# Fitting a nanobody to a fibronectin type-III domain

How can a few antibody loops hold a surface that mixes oily rings, acidic side chains and exposed backbone? This site, on a fibronectin type-III domain-containing protein from Caldanaerobacter subterraneus subsp. tengcongensis, offers all three, and any polar group buried there needs a partner to replace the water it loses.

Target sequence: MTVPDEPVGFWVESIPGNDHTLLLTWSETKGAKYYEIYLVSDSTYKFIASTDKLEYYVTNLSPNTKYTFALIAVNELGPSNFVTASSTTDRGGHHHHHH

Starting nanobody: QVQLVESGGGLVQAGGSLRLSCAVSGRTSGLNRVGWFRQAPGKEREFVAGILWLIGRTYVADSAKGRFTISRDNAKNSVYLQMDSLKPEDTALYYCAAAVSKSSTRTSGGDWEDYWGQGTQVTVSS

Predicted complex (target, then binder):
């Protein structure tokens, strides 16, 4: 048994009409029991969450702001290599309405 | 290209402590993980401890849990292995190793090179 493969298909997407949330998605990773998500910045790396699902909503973000996240897969032997992805939150003050 | 230089090995009595250092130089922008492996005579090389460079997540092999701690100093591009409560079975040649992206930027998988240091000897006497 080895540490998991690094995650693939890691994407971060904005949510139209929601300027404070980004959706993270990825593919099922061979060897993983769960995943860890980190927020990456110039001077800090902050743990966000652990999950056994293939998606996660990161909330309480600033509007119109680029965020970079790191994702690792973890099992009993330890973590995979990490991967990163970025996106920008929606502009503030907008609501999508269809007439 | 990345170079890894280990130091801090030596002879120590059982129950004692050593601190190993790994200085990382060259193209460090692509570092993913840096860690320690060891190999005793007649045995396979085994993982000891590692750190994910960018995010700081650490992990330690079961054989070393509670006794060894890995850390980093980003300003010096260095990784440290603090080894406490040393036992004769910890006697081995300890290697620093790094996984580094082949590109000049971080990637989302698959494209890594492994780099190894020359090793530093740790000998624990009873």
């Amino acid at each position: 048994m080895t540490v998991p493969d690094e995650p693939v298909g890691f994407w971060v997407e904005s949510i139209p009409g929601n300027d404070h949330t980004l959706l993270l998605t990825w593919s099922e990773t061979k060897g993983a029991k769960y995943y860890e998500i980190y927020l990456v910045s110039d001077s800090t790396y902050k743990f966000i969450a652990s999950t056994d699902k293939l998606e996660y909503y990161v909330t309480n973000l600033s509007p119109n702001t680029k965020y970079t996240f790191a994702l690792i897969a973890v099992n009993e032997l330890g973590p995979s290599n990490f991967v990163t992805a970025s996106s920008t939150t929606d502009r503030g003050g907008h609501h999508h309405h269809h007439h | 290209q990345v170079q890894l230089v280990e130091s801090g090995g030596g002879l120590v009595q059982a129950g004692g402590s050593l601190r190993l250092s790994c200085a990382v130089s060259g193209r460090t922008s692509g570092l993913n993980r840096v860690g320690w492996f060891r190999q005793a005579p007649g045995k396979e090389r085994e993982f000891v401890a590692g750190i994910l460079w960018l995010i700081g997540r650490t992990y330690v092999a079961d054989s070393a849990k509670g006794r060894f701690t890995i850390s980093r100093d980003n300003a010096k591009n260095s990784v440290y292995l603090q080894m406490d409560s040393l036992k004769p079975e910890d006697t081995a040649l300890y290697y620093c190793a790094a996984a580094v992206s082949k590109s000049s930027t971080r990637t989302s998988g698959g494209d890594w090179e492994d780099y190894w240091g020359q090793g530093t000897q740790v000998t624990v006497s009873s």

All structures and outcomes here are computed, not measured. Residues are numbered sequentially along each chain, without an antibody scheme. Every edit is to the binder, and each step is compared with the parent sequence, the best design so far.

## Step 1

What happens with N32M in CDR1 and L54A in CDR2?

Result: The pair is expected to hurt, and the parent sequence stays. Binder N32 hydrogen-bonds to the backbone of target F82, which methionine's side chain cannot do. Alanine shortens a side chain that meets target V40 and F82. No reliable pose emerges to separate these effects.

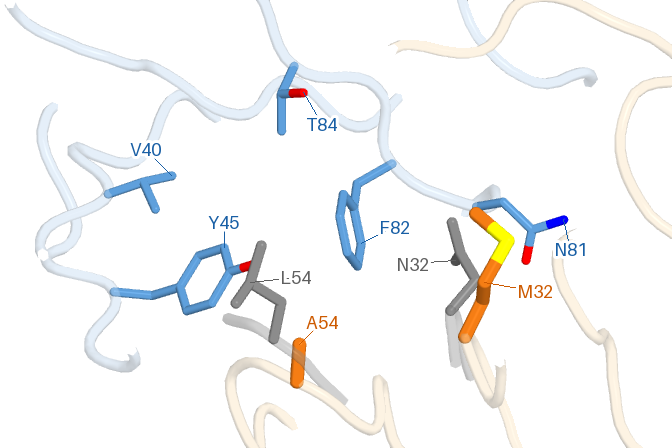
N32M and L54A near target V40, N81 and F82, with old side chains gray, new ones orange and target residues blue. Only one of the repeated predictions is pictured each time, with dashes for its possible hydrogen bonds; the text goes by what most predictions agree on, which may be fewer bonds.

## Step 2

How do R33S in CDR1 and L54Y fare?

Result: They underperform in silico and are dropped. Binder R33 hydrogen-bonds to target N81 and the P79 backbone. Serine probably cannot reach that far, and tyrosine may crowd target F82, but the pose is uncertain.

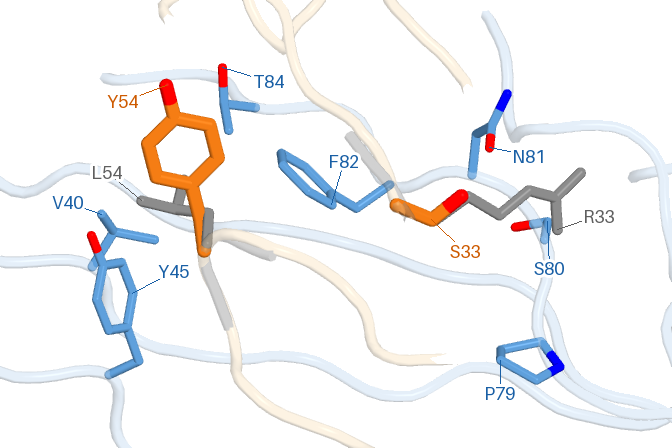
R33S and L54Y, laid onto the parent's pose, near target P79, N81 and F82.

## Step 3

What if N32M comes with L54D?

Result: Binding is less likely, by the model, so neither stays. The pose is unresolved. Besides removing the amide at binder position 32, the pair puts a charge where leucine meets nonpolar target V40 and F82, plausibly a poor exchange.

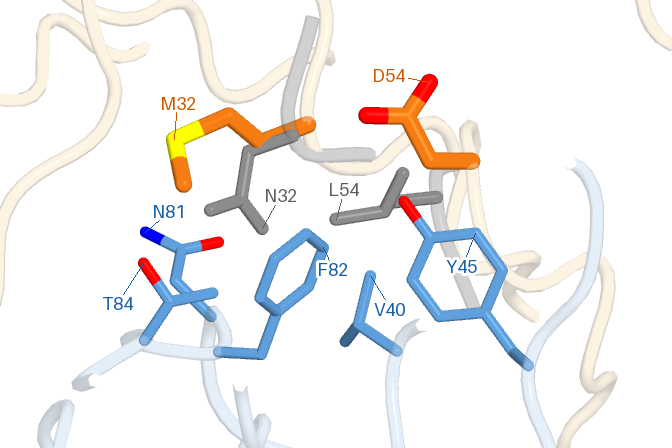
N32M and L54D near target V40, N81 and F82.

## Step 4

What do R33K and L54W do?

Result: This variant underperforms in silico and is set aside. Lysine keeps the charge but lacks the forked tip that may let arginine bridge target P79 and N81. Tryptophan adds considerable bulk. Without a dependable pose, either could be responsible.

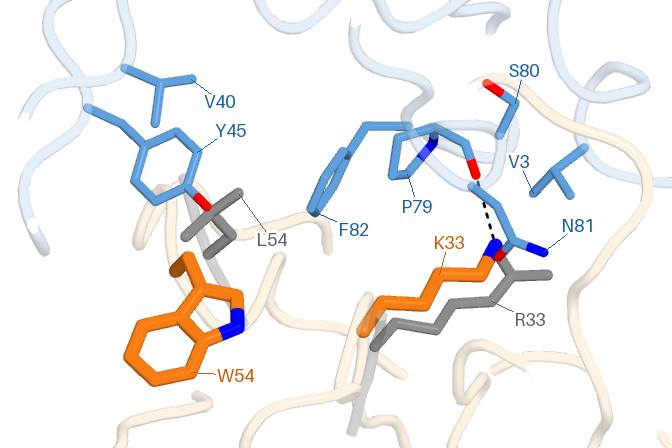
R33K and L54W near target P79, N81 and F82.

## Step 5

What follows from L31N in CDR1 and G109H in CDR3?

Result: The pair is expected to help and joins the parent sequence. Binder L31 only grazes target F82, whereas N31 rests against target N81 and F82 and hydrogen-bonds to the F82 backbone. The pose shifts: binder N32 gives up those same contacts, and binder I55 gains target F82.

Binder G109 brushes target E6, while H109 has no lasting contact. The amide is the more visible explanation, though neither edit is isolated.

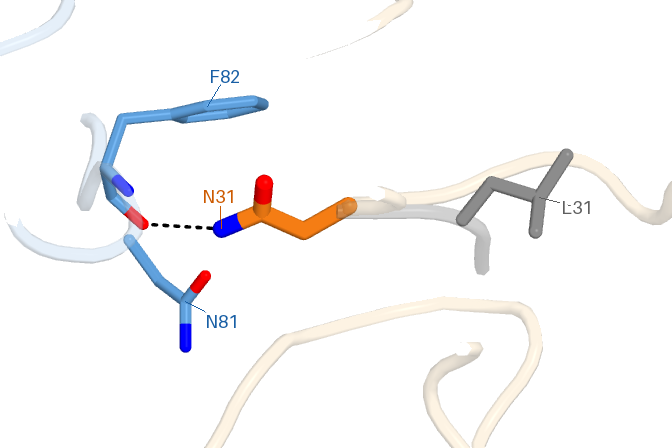
L31N beside target N81 and F82.

## Step 6

How do I55L in CDR2 and T107N in CDR3 compare?

Result: They underperform badly in silico, yield no reliable pose and are dropped. Binder I55 nestles against target Y38, Y45 and F82, while binder T107 has no steady partner. Leucine is similarly oily but branches differently, so shape may matter among these rings.

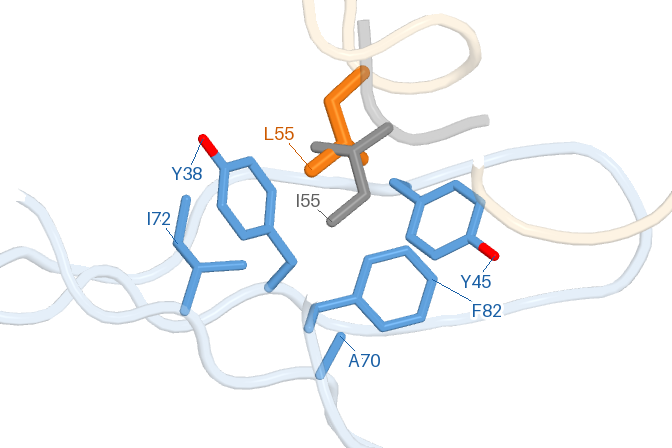
I55L near target Y38, Y45 and F82.

## Step 7

What about R33K with H109N?

Result: The model finds binding much less likely, and the parent sequence stands. Binder H109 has no stable contact to lose, so suspicion falls on R33's hydrogen bonds to target P79 and N81. The uncertain pose cannot confirm this.

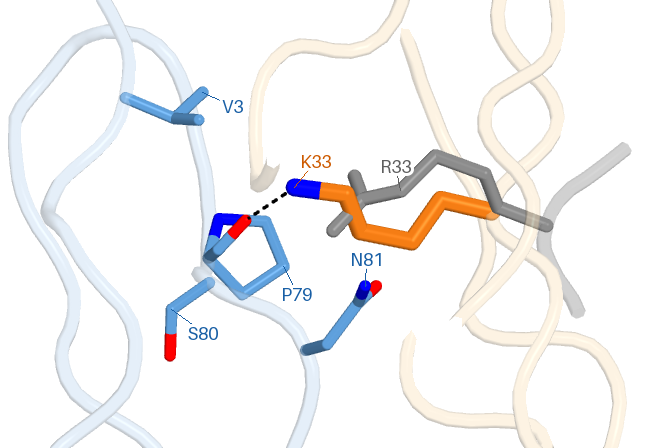
R33K near target P79, S80 and N81.

## Step 8

What is the effect of L54I with S108E in CDR3?

Result: The pair is expected to hurt greatly and is discarded. Isoleucine moves the branch of a side chain touching target Y45 and F82. Binder S108 has no steady contact, but glutamate might be repelled by this acidic target. No trustworthy pose settles the matter.

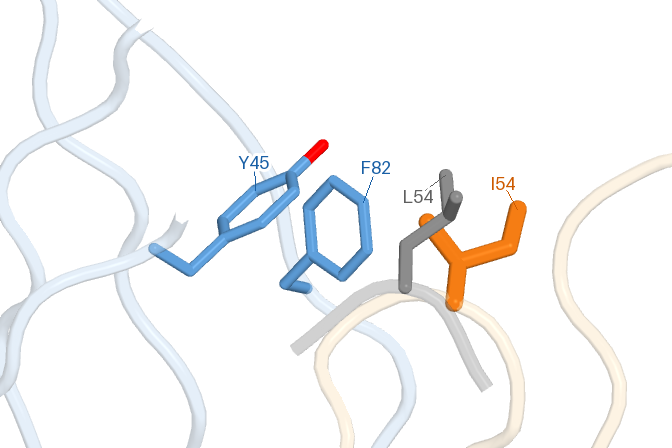
L54I beside target Y45 and F82.

## Step 9

How does N31L fare alongside R57I in CDR2?

Result: The variant underperforms in silico, with an unresolved pose, and is not kept. Leucine removes the amide beside the target F82 backbone. Isoleucine can reproduce neither binder R57's salt bridge to target E36 nor its hydrogen bond to target Y34. Both losses may count.

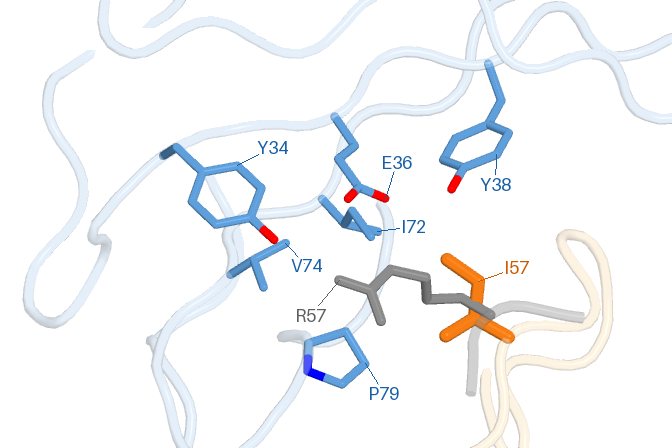
R57I near target Y34, E36 and P79.

## Step 10

What happens with N31Y and I55Q?

Result: Binding becomes far less likely, by the model, so the parent sequence remains. A large ring replaces the small amide at target N81 and F82, and a polar group replaces isoleucine among target Y38, Y45 and F82. Either could explain the lack of a convincing pose.

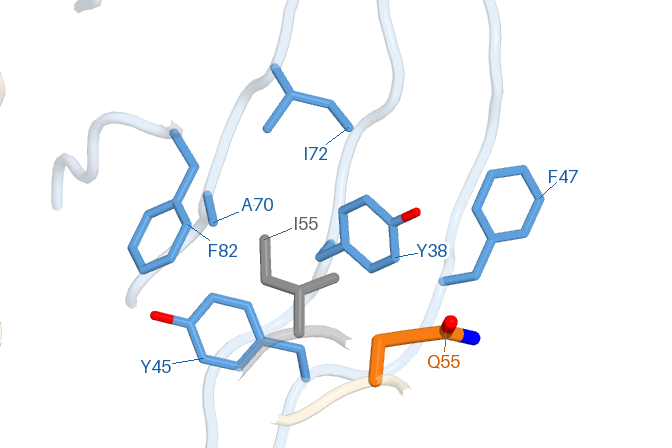
I55Q near target Y38, Y45 and F82.

## Step 11

What do L52I in CDR2 and H109G bring?

Result: They are expected to hurt severely and are dropped. Binder L52 lies against target P79, a fit that different branching may disturb. Glycine could loosen CDR3, although H109 has no steady partner. The pose is too uncertain to tell.

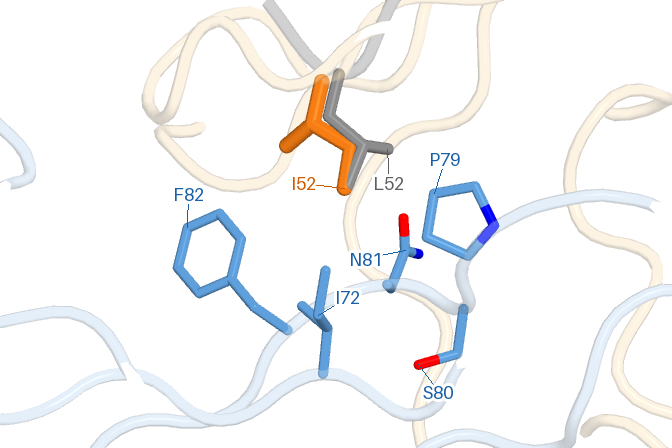
L52I near target I72, P79 and F82.

## Step 12

How do N32G in CDR1 and G110S in CDR3 perform?

Result: They outperform the parent sequence in silico and are carried forward. Neither position holds a steady target contact before or after, so contacts do not explain the gain. Moving glycines may change which shapes the loops prefer.

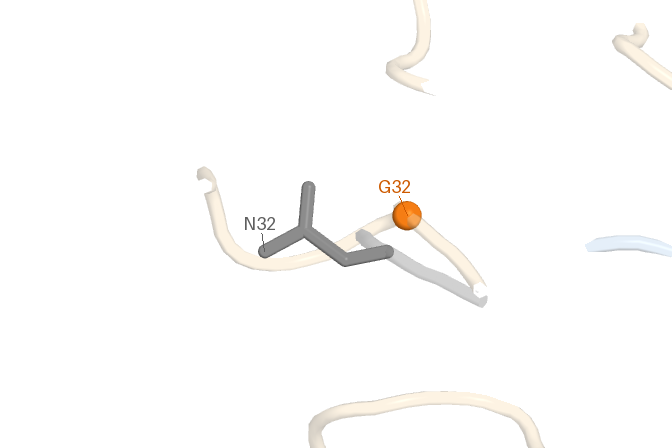
N32G, with no target residue close enough to draw.

## Step 13

What follows from Y59I in CDR2 and R106P in CDR3?

Result: The variant falls far behind in silico and is set aside, with no dependable pose. Binder Y59 covers target G78 and P79, where a flat ring may fit better than isoleucine. Binder R106 has no regular partner, but proline could distort its loop.

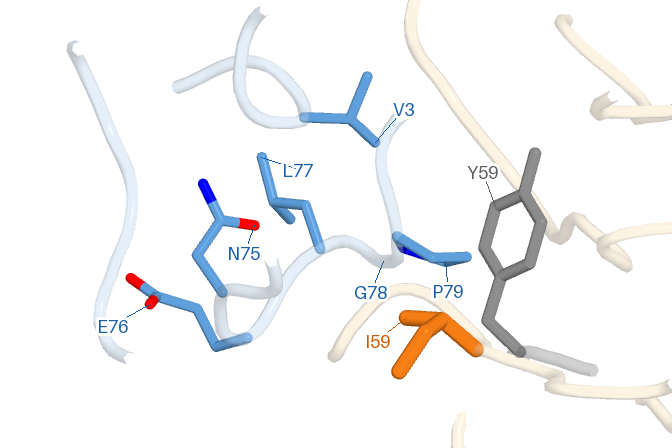
Y59I near target L77, G78 and P79.

## Step 14

What if Y59M comes with S101A in CDR3?

Result: This pair is expected to hurt greatly, and neither edit stays. Binder S101 only skims target N81, while methionine removes the ring over target G78 and P79. The pose is unclear, but steps 13 and 14 together suggest that the ring matters.

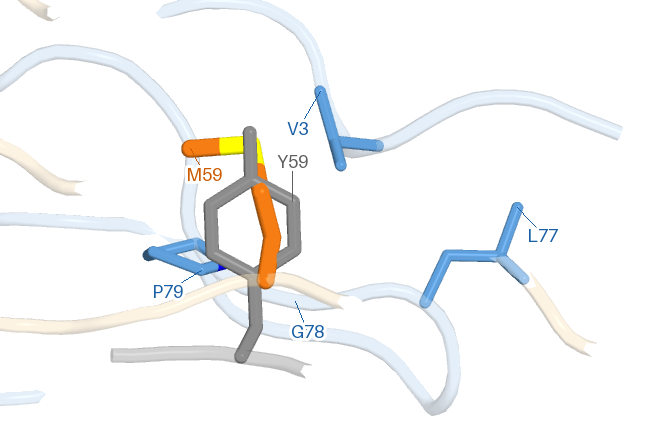
Y59M near target L77, G78 and P79.

## Step 15

How does L54A fare with D114Y in CDR3?

Result: Binding is more likely, by the model, and both enter the parent sequence. Alanine keeps leucine's contacts with target Y45 and F82, while binder position 114 has no steady contact either way. Elsewhere, binder T107's backbone gains a hydrogen bond to target E6, binder H109 gains one to the target V3 backbone, and binder W112 settles against target N81.

Removing an acid may ease CDR3's approach, though neither edit is isolated. L54A also appears in step 1, so its partner edit or surroundings seem to matter.

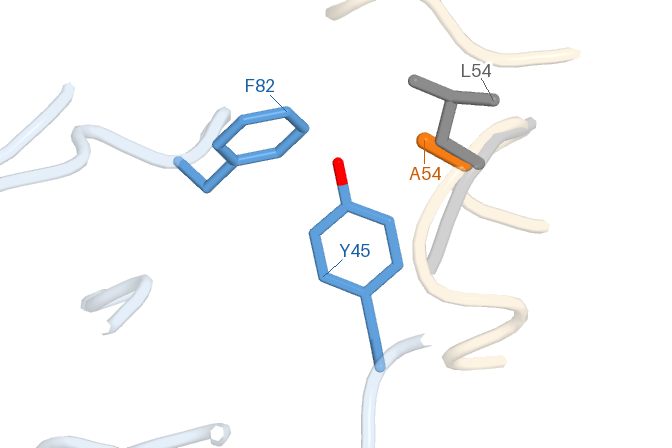
L54A beside target Y45 and F82.

## Step 16

What do A54D and I55T do?

Result: They underperform sharply in silico and are discarded. No reliable pose forms. Both make the CDR2 patch facing target Y38, Y45 and F82 more polar, which probably costs hydration without supplying good partners.

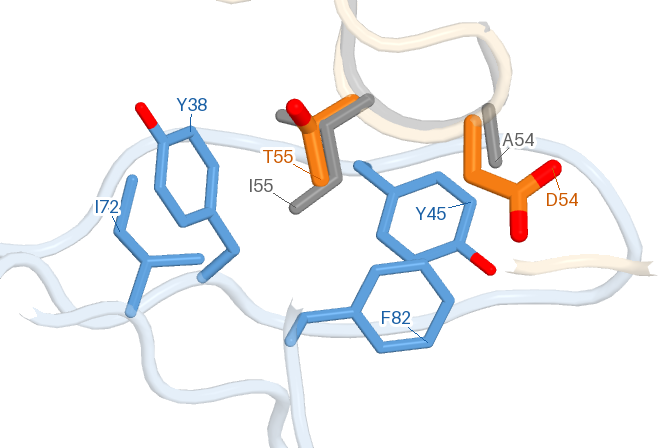
A54D and I55T, laid onto the parent's pose, near target Y38, Y45 and F82.

## Step 17

What happens with G30N in CDR1 and W112E in CDR3?

Result: The pair is expected to hurt and is not kept. Binder position 30 loses its faint touch on target F82. Glutamate trades tryptophan's broad contact with target N81 for a hydrogen bond, while binder N31's backbone loses its own bond to that residue.

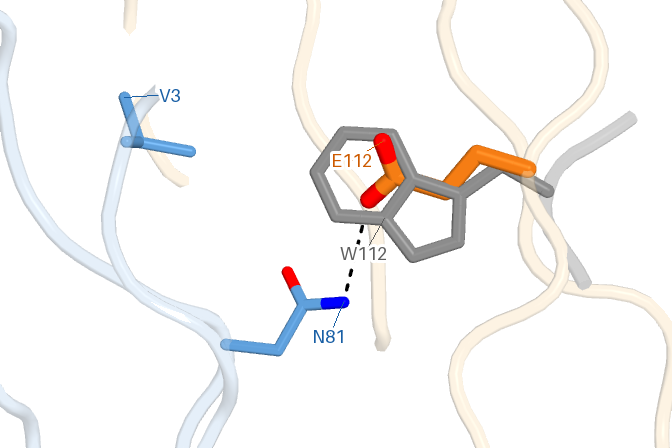
W112E near target V3 and N81.

## Step 18

What if W112E comes with S29F in CDR1?

Result: The model rates binding as less likely, leaving the parent sequence unchanged. Binder position 29 has no steady contact before or after. Binder E112 again hydrogen-bonds to target N81 as binder N31's backbone lets go, and binder H109 loses its bond to the target V3 backbone. The repeated pattern suggests that W112E costs more than it supplies.

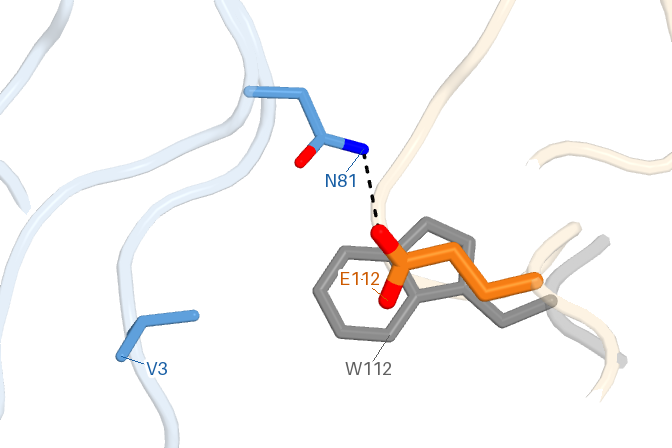
W112E beside target V3 and N81.

## The resulting design

The best design comes from step 15 and carries L31N, N32G, L54A, G109H, G110S and D114Y. It far outperforms the start in silico, although its predicted interface is only moderately confident.

Final sequence: QVQLVESGGGLVQAGGSLRLSCAVSGRTSGNGRVGWFRQAPGKEREFVAGILWAIGRTYVADSAKGRFTISRDNAKNSVYLQMDSLKPEDTALYYCAAAVSKSSTRTSHSDWEYYWGQGTQVTVSS

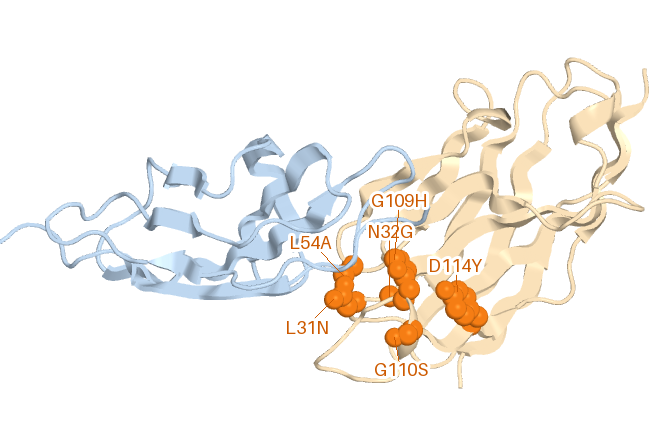
The whole final complex, with the target pale blue, the binder pale orange and side chains differing from the start as orange spheres.

## What this target wants

The predictions favor polar partners along the target's P79 to F82 loop: an asparagine at binder position 31 for N81 and the F82 backbone, and an arginine at 33 for N81 and the P79 backbone.

In CDR2, they favor nonpolar side chains of particular shapes. Binder L52 meets target I72 and P79, A54 and I55 meet the aromatic patch around target Y45 and F82, and Y59 covers target G78 and P79. Binder R57 supplies a positive charge for target E36.

In CDR3, binder T107 hydrogen-bonds to target E6, H109 to target D5 and the V3 backbone, and W112 lays its ring against target N81.

The predictions disfavor polar residues at binder positions 54 and 55, glutamate at 112, and loss of either interface arginine or the Y59 ring. Even conservative swaps at 33, 52, 54 and 55 appear risky. Since every edit comes in a pair, these preferences remain inferences.